Student: The target is a pyridoxamine 5'-phosphate oxidase N-terminal domain-containing protein from Eubacteriales.

Target sequence: MKNLENVKKLFQDRESVKIFSTVSKEGEIHSIVAGSIMVIDDDTMAVAEVFMNTTCANLENNNKAALLAVKGMESYLVNATMQKRHTDGQLYDNVAKQFAAMNMQIKSVITFTIDKIYDESAGPNGGKQLF

Starting nanobody: QVQLQESGGGLVQAGGSLRLSCAASGSISQILGEGWYRQAPGKEREFVAAIFSTGMKRYADSVKGRFTISRDNAKNTVYLQMNSLKPEDTAVYYCAVLLFLDDVKLYWGQGTQVTVSS

In silico complex, binder last:
């Protein structure tokens, strides 16, 4: 998210609500609240998988996802494509070790390429594509 | 560069209560969770409680029902309410923060002593 510091800030804000949406093979939209979103770099986001059975089943069939952050009247939508669901390797091993130290087992780390970003804030700029 | 400041430790009689606080400052964006650990003399540091960014809470079996973890996001502060304290709860209590900066890491406070007398 180069030059989109407000988008990064909202996704990193502890008080924002983060919604993670996927699509089933039948075209049904499934949304969950996700709290383990990491902004890896300008092009990449990640999520640690704890309780995401339907979400992950959807991603295995359709690798498109939407990530929405909301706080008050401010909101940003990220359309993304799953890169990989990591169940081994250095990224997974490190993240899993750290969550396990806090008595939380994760199933995977899922990485996403950022495709598009929209400003969904209430006001005149609502719906504007930023990236 | 995260800084963690614990407070609220002290001496208390068995059956009593204490409330520990841990204030986080510095580079604290992307906090994934906060927690408490403790270390008694001659023992390994052990997990006590955690609260994750989702609001999900985890407790060691030895403290369930007696300890409550909570947080105040506006103050970047996590709390541990310790009730019905026992002599075996005597330890140095450490605050920990699970943080993403360039990697996911646990960051530790310096600890606060809790002593429970019989």
């Amino acid at each position: 998210m180069k030059n989109l510091e407000n988008v990064k800030k909202l996704f990193q804000d502890r008080e924002s609500v983060k919604i993670f949406s996927t699509v089933s093979k039948e075209g049904e939209i499934h949304s969950i609240v996700a709290g383990s979103i990491m902004v890896i770099d300008d092009d990449t986001m990640a999520v640690a998988e704890v309780f995401m059975n339907t979400t992950c089943a959807n991603l295995e069939n359709n690798n498109k996802a939407a990530l929405l952050a909301v706080k008050g009247m401010e909101s940003y939508l990220v359309n993304a494509t799953m890169q990989k669901r990591h169940t081994d390797g250095q990224l997974y091993d490190n993240v899993a070790k750290q969550f396990a130290a806090m008595n939380m087992q994760i199933k995977s780390v899922i990485t996403f390429t950022i495709d598009k970003i929209y400003d969904e804030s209430a006001g005149p700029n609502g719906g504007k594509q930023l990236f | 560069q995260v800084q963690l400041q614990e407070s609220g430790g002290g001496l208390v009689q068995a059956g009593g209560s204490l409330r520990l606080s841990c204030a986080a400052s510095g580079s604290i964006s992307q906090i994934l969770g906060e927690g408490w650990y403790r270390q008694a003399p001659g023992k390994e540091r052990e997990f006590v409680a955690a609260i994750f960014s989702t609001g999900m809470k985890r407790y060691a079996d030895s403290v369930k029902g007696r300890f409550t973890i909570s947080r105040d996001n506006a103050k970047n502060t996590v709390y541990l309410q310790m009730n019905s304290l026992k002599p075996e709860d005597t330890a140095v209590y450490y605050c920990a923060v699970l943080l993403f900066l360039d990697d996911v890491k646990l960051y530790w406070g310096q600890g606060t002593q809790v002593t429970v007398s019989s």

Tutor: All structures and binding effects here are computed predictions, not measurements.

Student: Numbering sequentially along each chain, the first variant makes the binder edits Ile31Ser and Ala50Tyr. Ile31 rests against target Arg14, and Ala50 against target Met102. Does it bind less well than the starting baseline?

Tutor: Yes, far less well in the prediction, with no reliable bound arrangement. Tyrosine may crowd Met102, but the two edits cannot be judged separately.

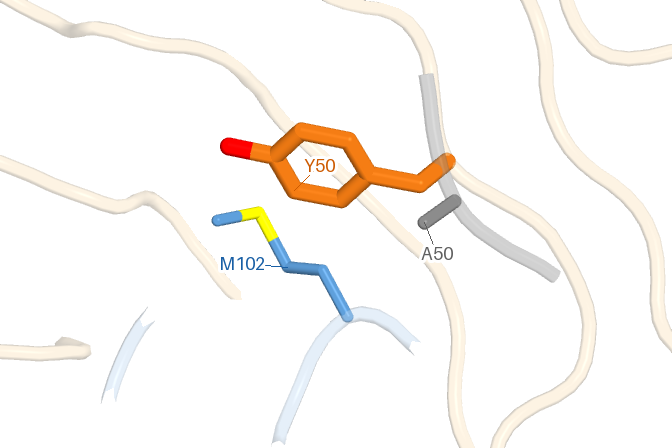
Binder edit Ala50Tyr beside target Met102, with the old side chain gray, the new one orange and the target blue. Only one of the repeated predictions is pictured each time, with dashes for its possible hydrogen bonds; the text follows the consensus of the predictions, so the two can differ.

Student: Ala50Trp and Leu98Val both replace neighbours of target Met102, and binder Leu98 also touches target Gln98 and Phe99. Does the binder stick better?

Tutor: No, predicted binding is much worse, and the placement is uncertain. Tryptophan could be too large, or valine too short.

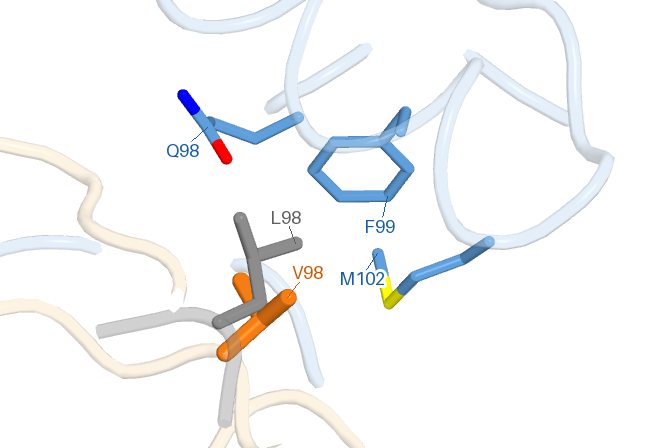
Binder edit Leu98Val with target Gln98, Phe99 and Met102.

Student: Leu98Asn changes that same leucine, together with Arg58His. Binder Arg58 hydrogen-bonds to the backbone of target Asn103 and lies against Asn103 and Met104. Is this a weaker or stronger partner?

Tutor: Much weaker, the prediction suggests. No convincing complex forms, perhaps because both a nonpolar contact and arginine's long reach are given up.

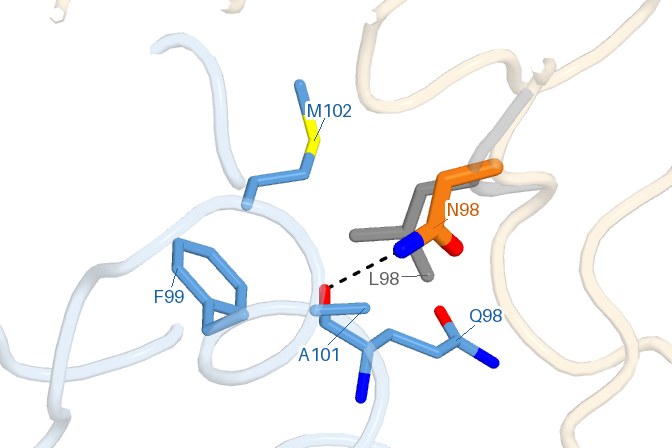
Binder edit Leu98Asn with target Gln98, Phe99, Ala101 and Met102.

Student: Arg58Tyr replaces that arginine, while Glu34Ile removes a salt bridge to target Arg14. Does this variant bind less well?

Tutor: Yes, it is predicted to bind far less well, with no dependable placement. Isoleucine cannot pair with Arg14's charge, though either edit could be responsible.

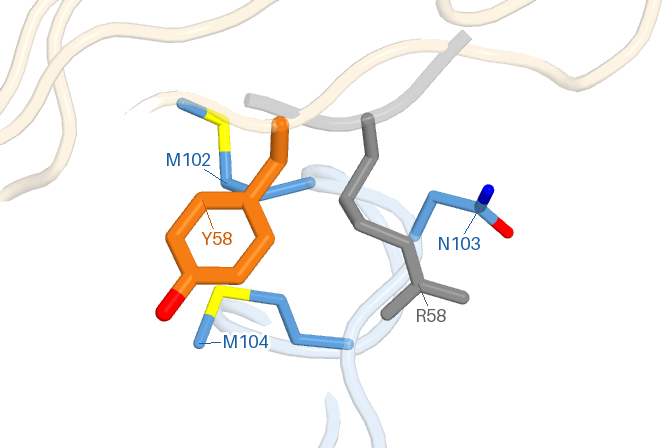
Binder edit Arg58Tyr with target Met102, Asn103 and Met104.

Student: Now Arg58Tyr comes with Gly33Thr, where the glycine only grazes target Met102. Does that improve binding?

Tutor: No, computed binding is much worse, again without a settled complex. Arg58Tyr is a suspect in both variants, but it is never tried alone.

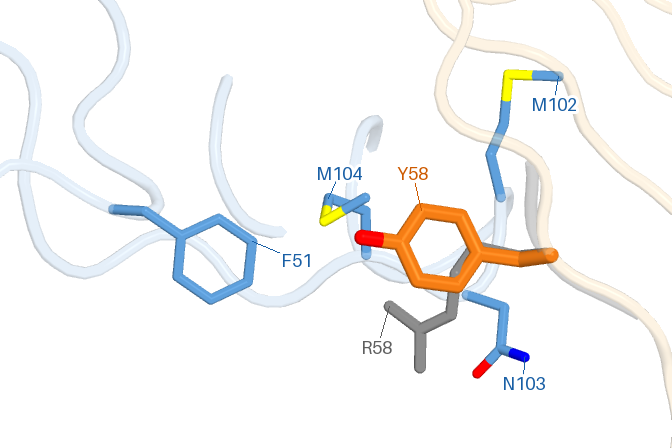
Binder edit Arg58Tyr, overlaid on the earlier design's pose, with target Phe51, Met102, Asn103 and Met104.

Student: What about Ser29His, Ser53Lys and Phe100Ser? Ser29 touches target Gln12, Ser53 hydrogen-bonds to target Gly35's backbone, and Phe100 sits against target Met38 and Ile40. Weaker or stronger?

Tutor: Far weaker, as modelled, with no trustworthy contacts to inspect. Lysine may bring positive charge too near target Arg14, and serine offers little of phenylalanine's nonpolar surface.

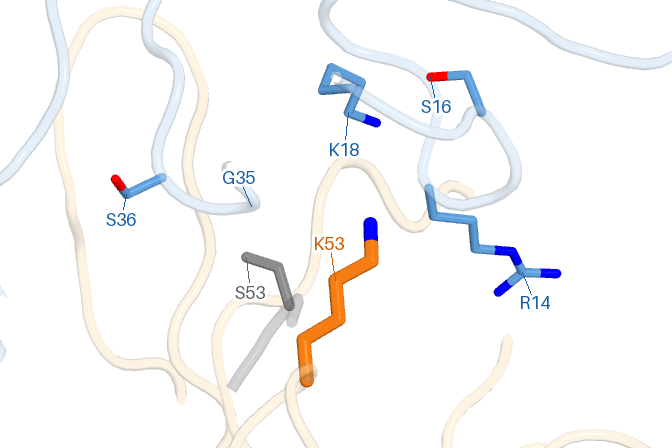
Binder edit Ser53Lys with target Arg14, Lys18, Gly35 and Ser36.

Student: Ala50Val and Leu98Gln return to those two neighbours of target Met102. Does the variant bind less well than the baseline?

Tutor: Yes, far less well by prediction, and its position is unresolved. Added bulk at binder position 50 or polarity at 98 could disturb the fit around the methionine.

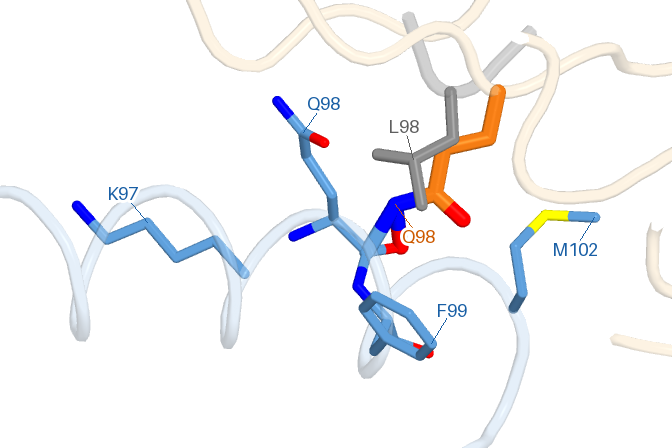
Binder edit Leu98Gln with target Lys97, Gln98, Phe99 and Met102.

Student: Does Gly33Asn alone, replacing the glycine that skims target Met102, make the binder stick better?

Tutor: No, predicted binding falls sharply. Asparagine only brushes target Phe99 and Met102. Binder Tyr37 gains contact with Met102, but binder Arg58 loses its hydrogen bond to target Asn103's backbone. A larger, polar residue may shift the surrounding fit.

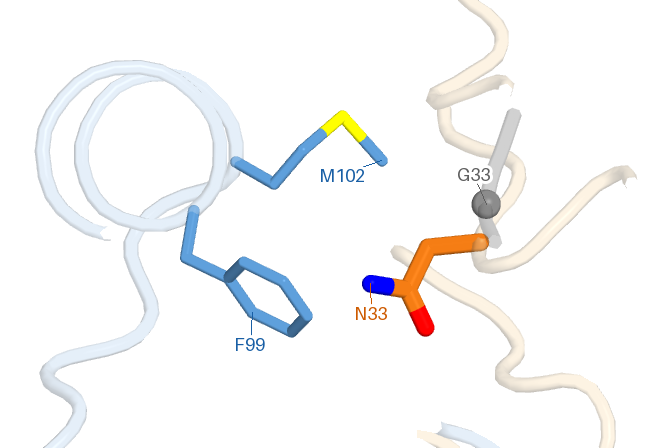
Binder edit Gly33Asn with target Phe99 and Met102.

Student: Leu98Tyr alone replaces the leucine against target Gln98, Phe99 and Met102. Is it a weaker or stronger partner?

Tutor: Much weaker in the prediction, with no credible bound arrangement. The loss belongs to this one edit, and I infer that the ring does not fit where leucine does.

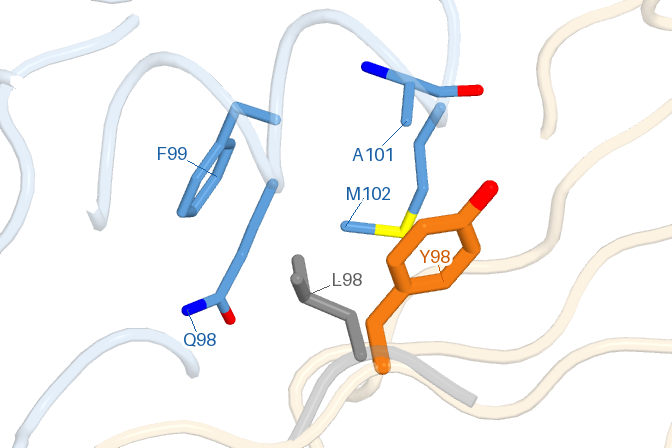
Binder edit Leu98Tyr with target Gln98, Phe99, Ala101 and Met102.

Student: Next are Gln30Asn, Gly33Ala and Ser53Asn. On the target, the old residues respectively touch Gln12, graze Met102 and hydrogen-bond to Gly35's backbone. Does this bind less well?

Tutor: No, it is predicted to bind better, and all three edits enter the baseline. Asn30 adds a hydrogen bond to target Gln12, and Ala33 settles against target Met102. Asn53 keeps the backbone bond while touching target Arg14 and Gly35, and binder Tyr37 gains packing against target Ala101. These modest changes plausibly tighten the fit, but none earns the credit alone.

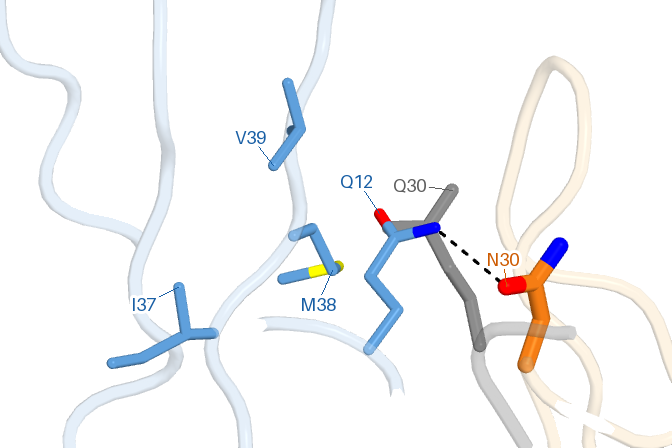
Binder edit Gln30Asn with target Gln12, Ile37, Met38 and Val39.

Student: Binder Lys105 hardly reaches target Gln98. Does Lys105Thr improve binding?

Tutor: Yes, computed binding improves, so it joins the baseline. Threonine lies against target Lys97 and Gln98, and binder Leu99's backbone bonds to that glutamine. Binder Leu32 and Phe100 gain contact with target Ser36, although some packing elsewhere goes. A short, uncharged side chain may sit more easily beside the positive Lys97.

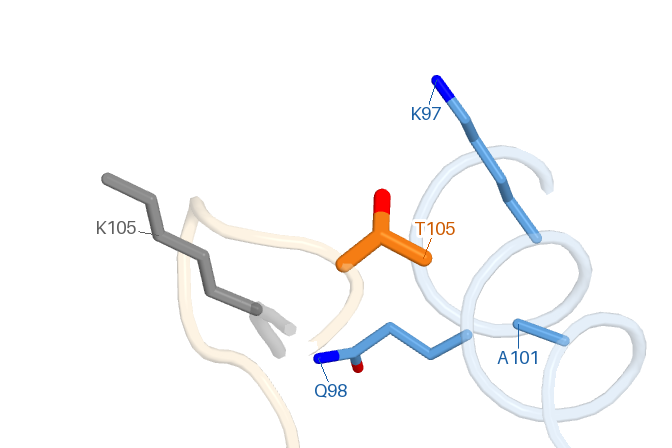
Binder edit Lys105Thr with target Lys97, Gln98 and Ala101.

Student: Binder Asp102 also has only a glancing contact with target Gln98. Is Asp102Gly a weaker or stronger partner?

Tutor: Weaker, by prediction. Glycine makes no lasting contact, and the new Leu99 bond and contacts with target Ser36 disappear, despite packing gains elsewhere. Its flexibility may loosen the binder's CDR3 loop.

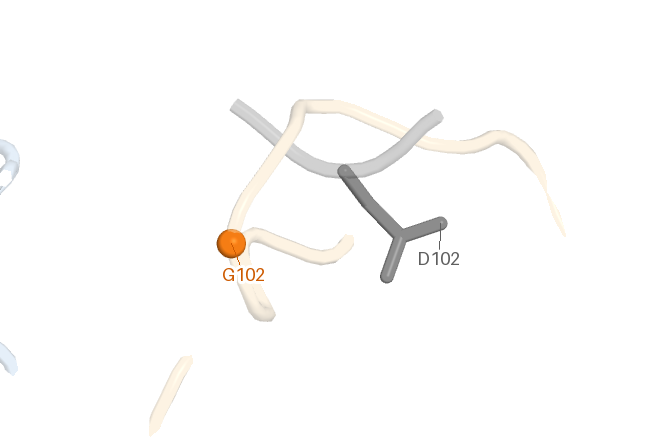
Binder edit Asp102Gly, with the old binder overlaid on the new pose and no target residue near enough to draw.

Student: Binder Leu98 now touches target Gln98 and Met102. Does Leu98His bind less well than the baseline?

Tutor: Yes, far less well as modelled. Histidine still touches Met102 and even hydrogen-bonds to target Gln98, as does binder Thr105. However, the backbones of binder Leu99 and Leu101 lose their bonds to that glutamine. The new bonds seem a poor exchange for leucine's fit.

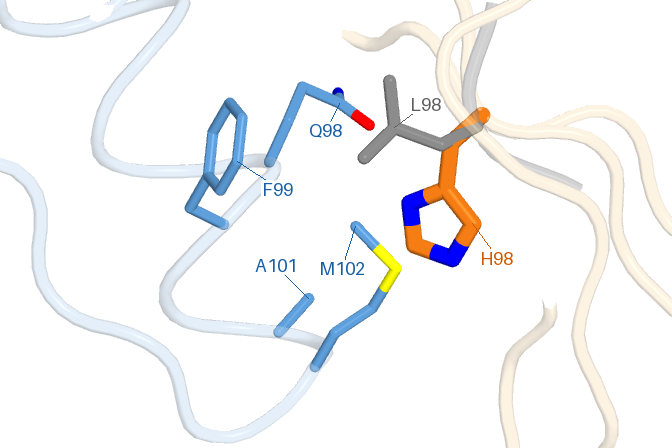
Binder edit Leu98His with target Gln98, Phe99, Ala101 and Met102.

Student: Binder Ile31 now just brushes target Arg14, while binder Asn53 touches target Gly35 and bonds to its backbone. Do Ile31Gln and Asn53Tyr make it stick better?

Tutor: No, predicted binding is much worse, with no clear placement. Tyrosine may be too bulky beside Gly35, though losing isoleucine could also matter.

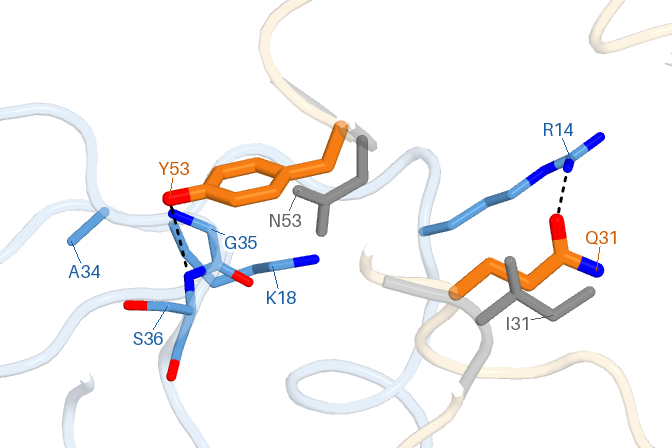
Binder edits Asn53Tyr and Ile31Gln with target Arg14, Lys18, Gly35 and Ser36.

Student: Binder Leu101 contacts target Met38 and Ile40, and its backbone bonds to target Gln98. Is Leu101Pro weaker or stronger?

Tutor: Apparently neither: predicted binding is about the same, and the baseline keeps leucine. Proline rests against target Gln12 and Met38, while some contacts vanish, including binder Asn76's hydrogen bond to target Arg14. The contacts don't clearly explain the tie.

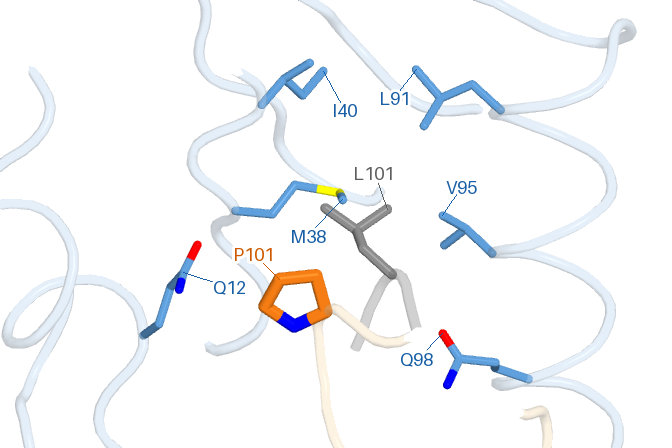
Binder edit Leu101Pro with target Gln12, Met38, Ile40 and Gln98.

Student: Binder Ile28 scarcely meets target Arg14, and binder Phe100 now contacts target Ser36, Met38, Val95 and Phe99. Does Ile28Leu with Phe100Leu bind less well?

Tutor: No, it is expected to bind better, and both edits join the baseline. Leu28 has no persistent target contact, while Leu100 keeps target Ser36 and Met38. Binder Asn30 gains a bond between its backbone and that of target Gln12, and binder Val104 loses its backbone bond to target Gln98. The loops may seat better, but the contacts don't reveal which edit helps.

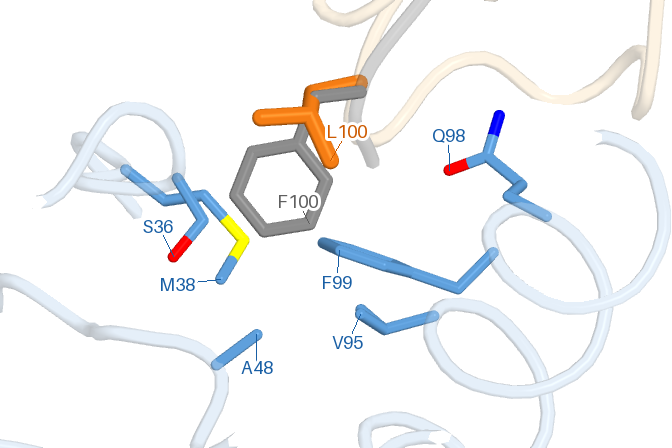
Binder edit Phe100Leu with target Ser36, Met38, Val95 and Phe99.

Student: Binder Ala33 rests on target Met102, and binder Leu99's backbone bonds to target Gln98. Is Ala33Leu with Leu99Tyr weaker or stronger?

Tutor: Far weaker in the prediction, with no well-defined complex. Crowding at binder position 33 would fit the threonine and asparagine results, but tyrosine may contribute.

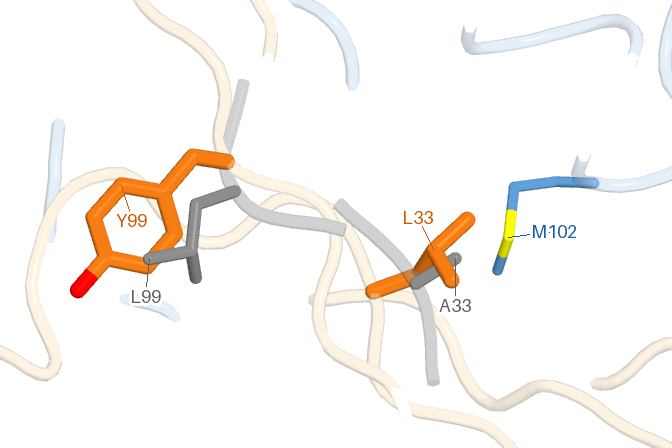
Binder edits Ala33Leu and Leu99Tyr with target Met102.

Student: Which design is best overall?

Tutor: The one carrying Ile28Leu, Gln30Asn, Gly33Ala, Ser53Asn, Phe100Leu and Lys105Thr. It is predicted to bind far better than the start, with a confidently modelled interface.

Final sequence: QVQLQESGGGLVQAGGSLRLSCAASGSLSNILAEGWYRQAPGKEREFVAAIFNTGMKRYADSVKGRFTISRDNAKNTVYLQMNSLKPEDTAVYYCAVLLLLDDVTLYWGQGTQVTVSS

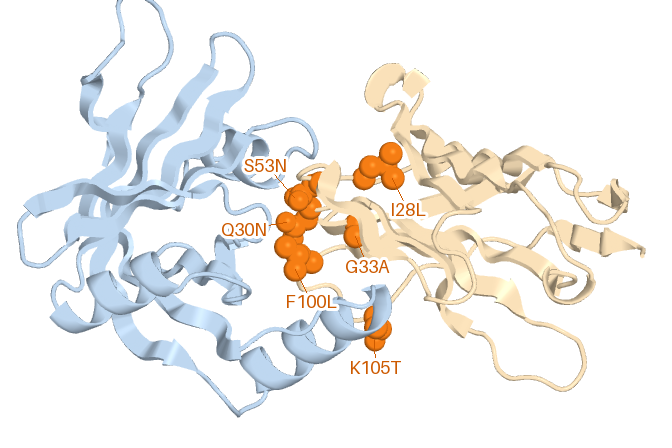
The final complex, with the target pale blue, the binder pale orange and side chains that differ from the start as orange spheres.

Student: So what does this target want from a binder?

Tutor: The predictions favor a close nonpolar fit around target Met102, supplied by the binder's small Ala33 and Ala50, aromatic Phe47 and Phe52, and Leu98 and Leu106. Leu98 has the clearest support, since every variant replacing it fares far worse, including two single edits. Binder Leu32, Leu100 and Leu101 extend the packing over target Ser36, Met38, Ile40 and Phe99.

Around that core, they favor well-placed polar groups. Binder Glu34 pairs with target Arg14, binder Arg58 bonds to target Asn103, and compact asparagines at binder positions 30 and 53 meet target Gln12 and Gly35. The backbones of binder Leu99 and Leu101 hold target Gln98, with a short, neutral threonine alongside at binder position 105.

They argue against tyrosine or histidine at binder position 98, asparagine at 33 and glycine at 102. More tentatively, because those edits come in combinations, they disfavor other residues larger than alanine at 33 or 50, long or bulky ones at 53, and giving up the binder's Ile31, Glu34 or Arg58.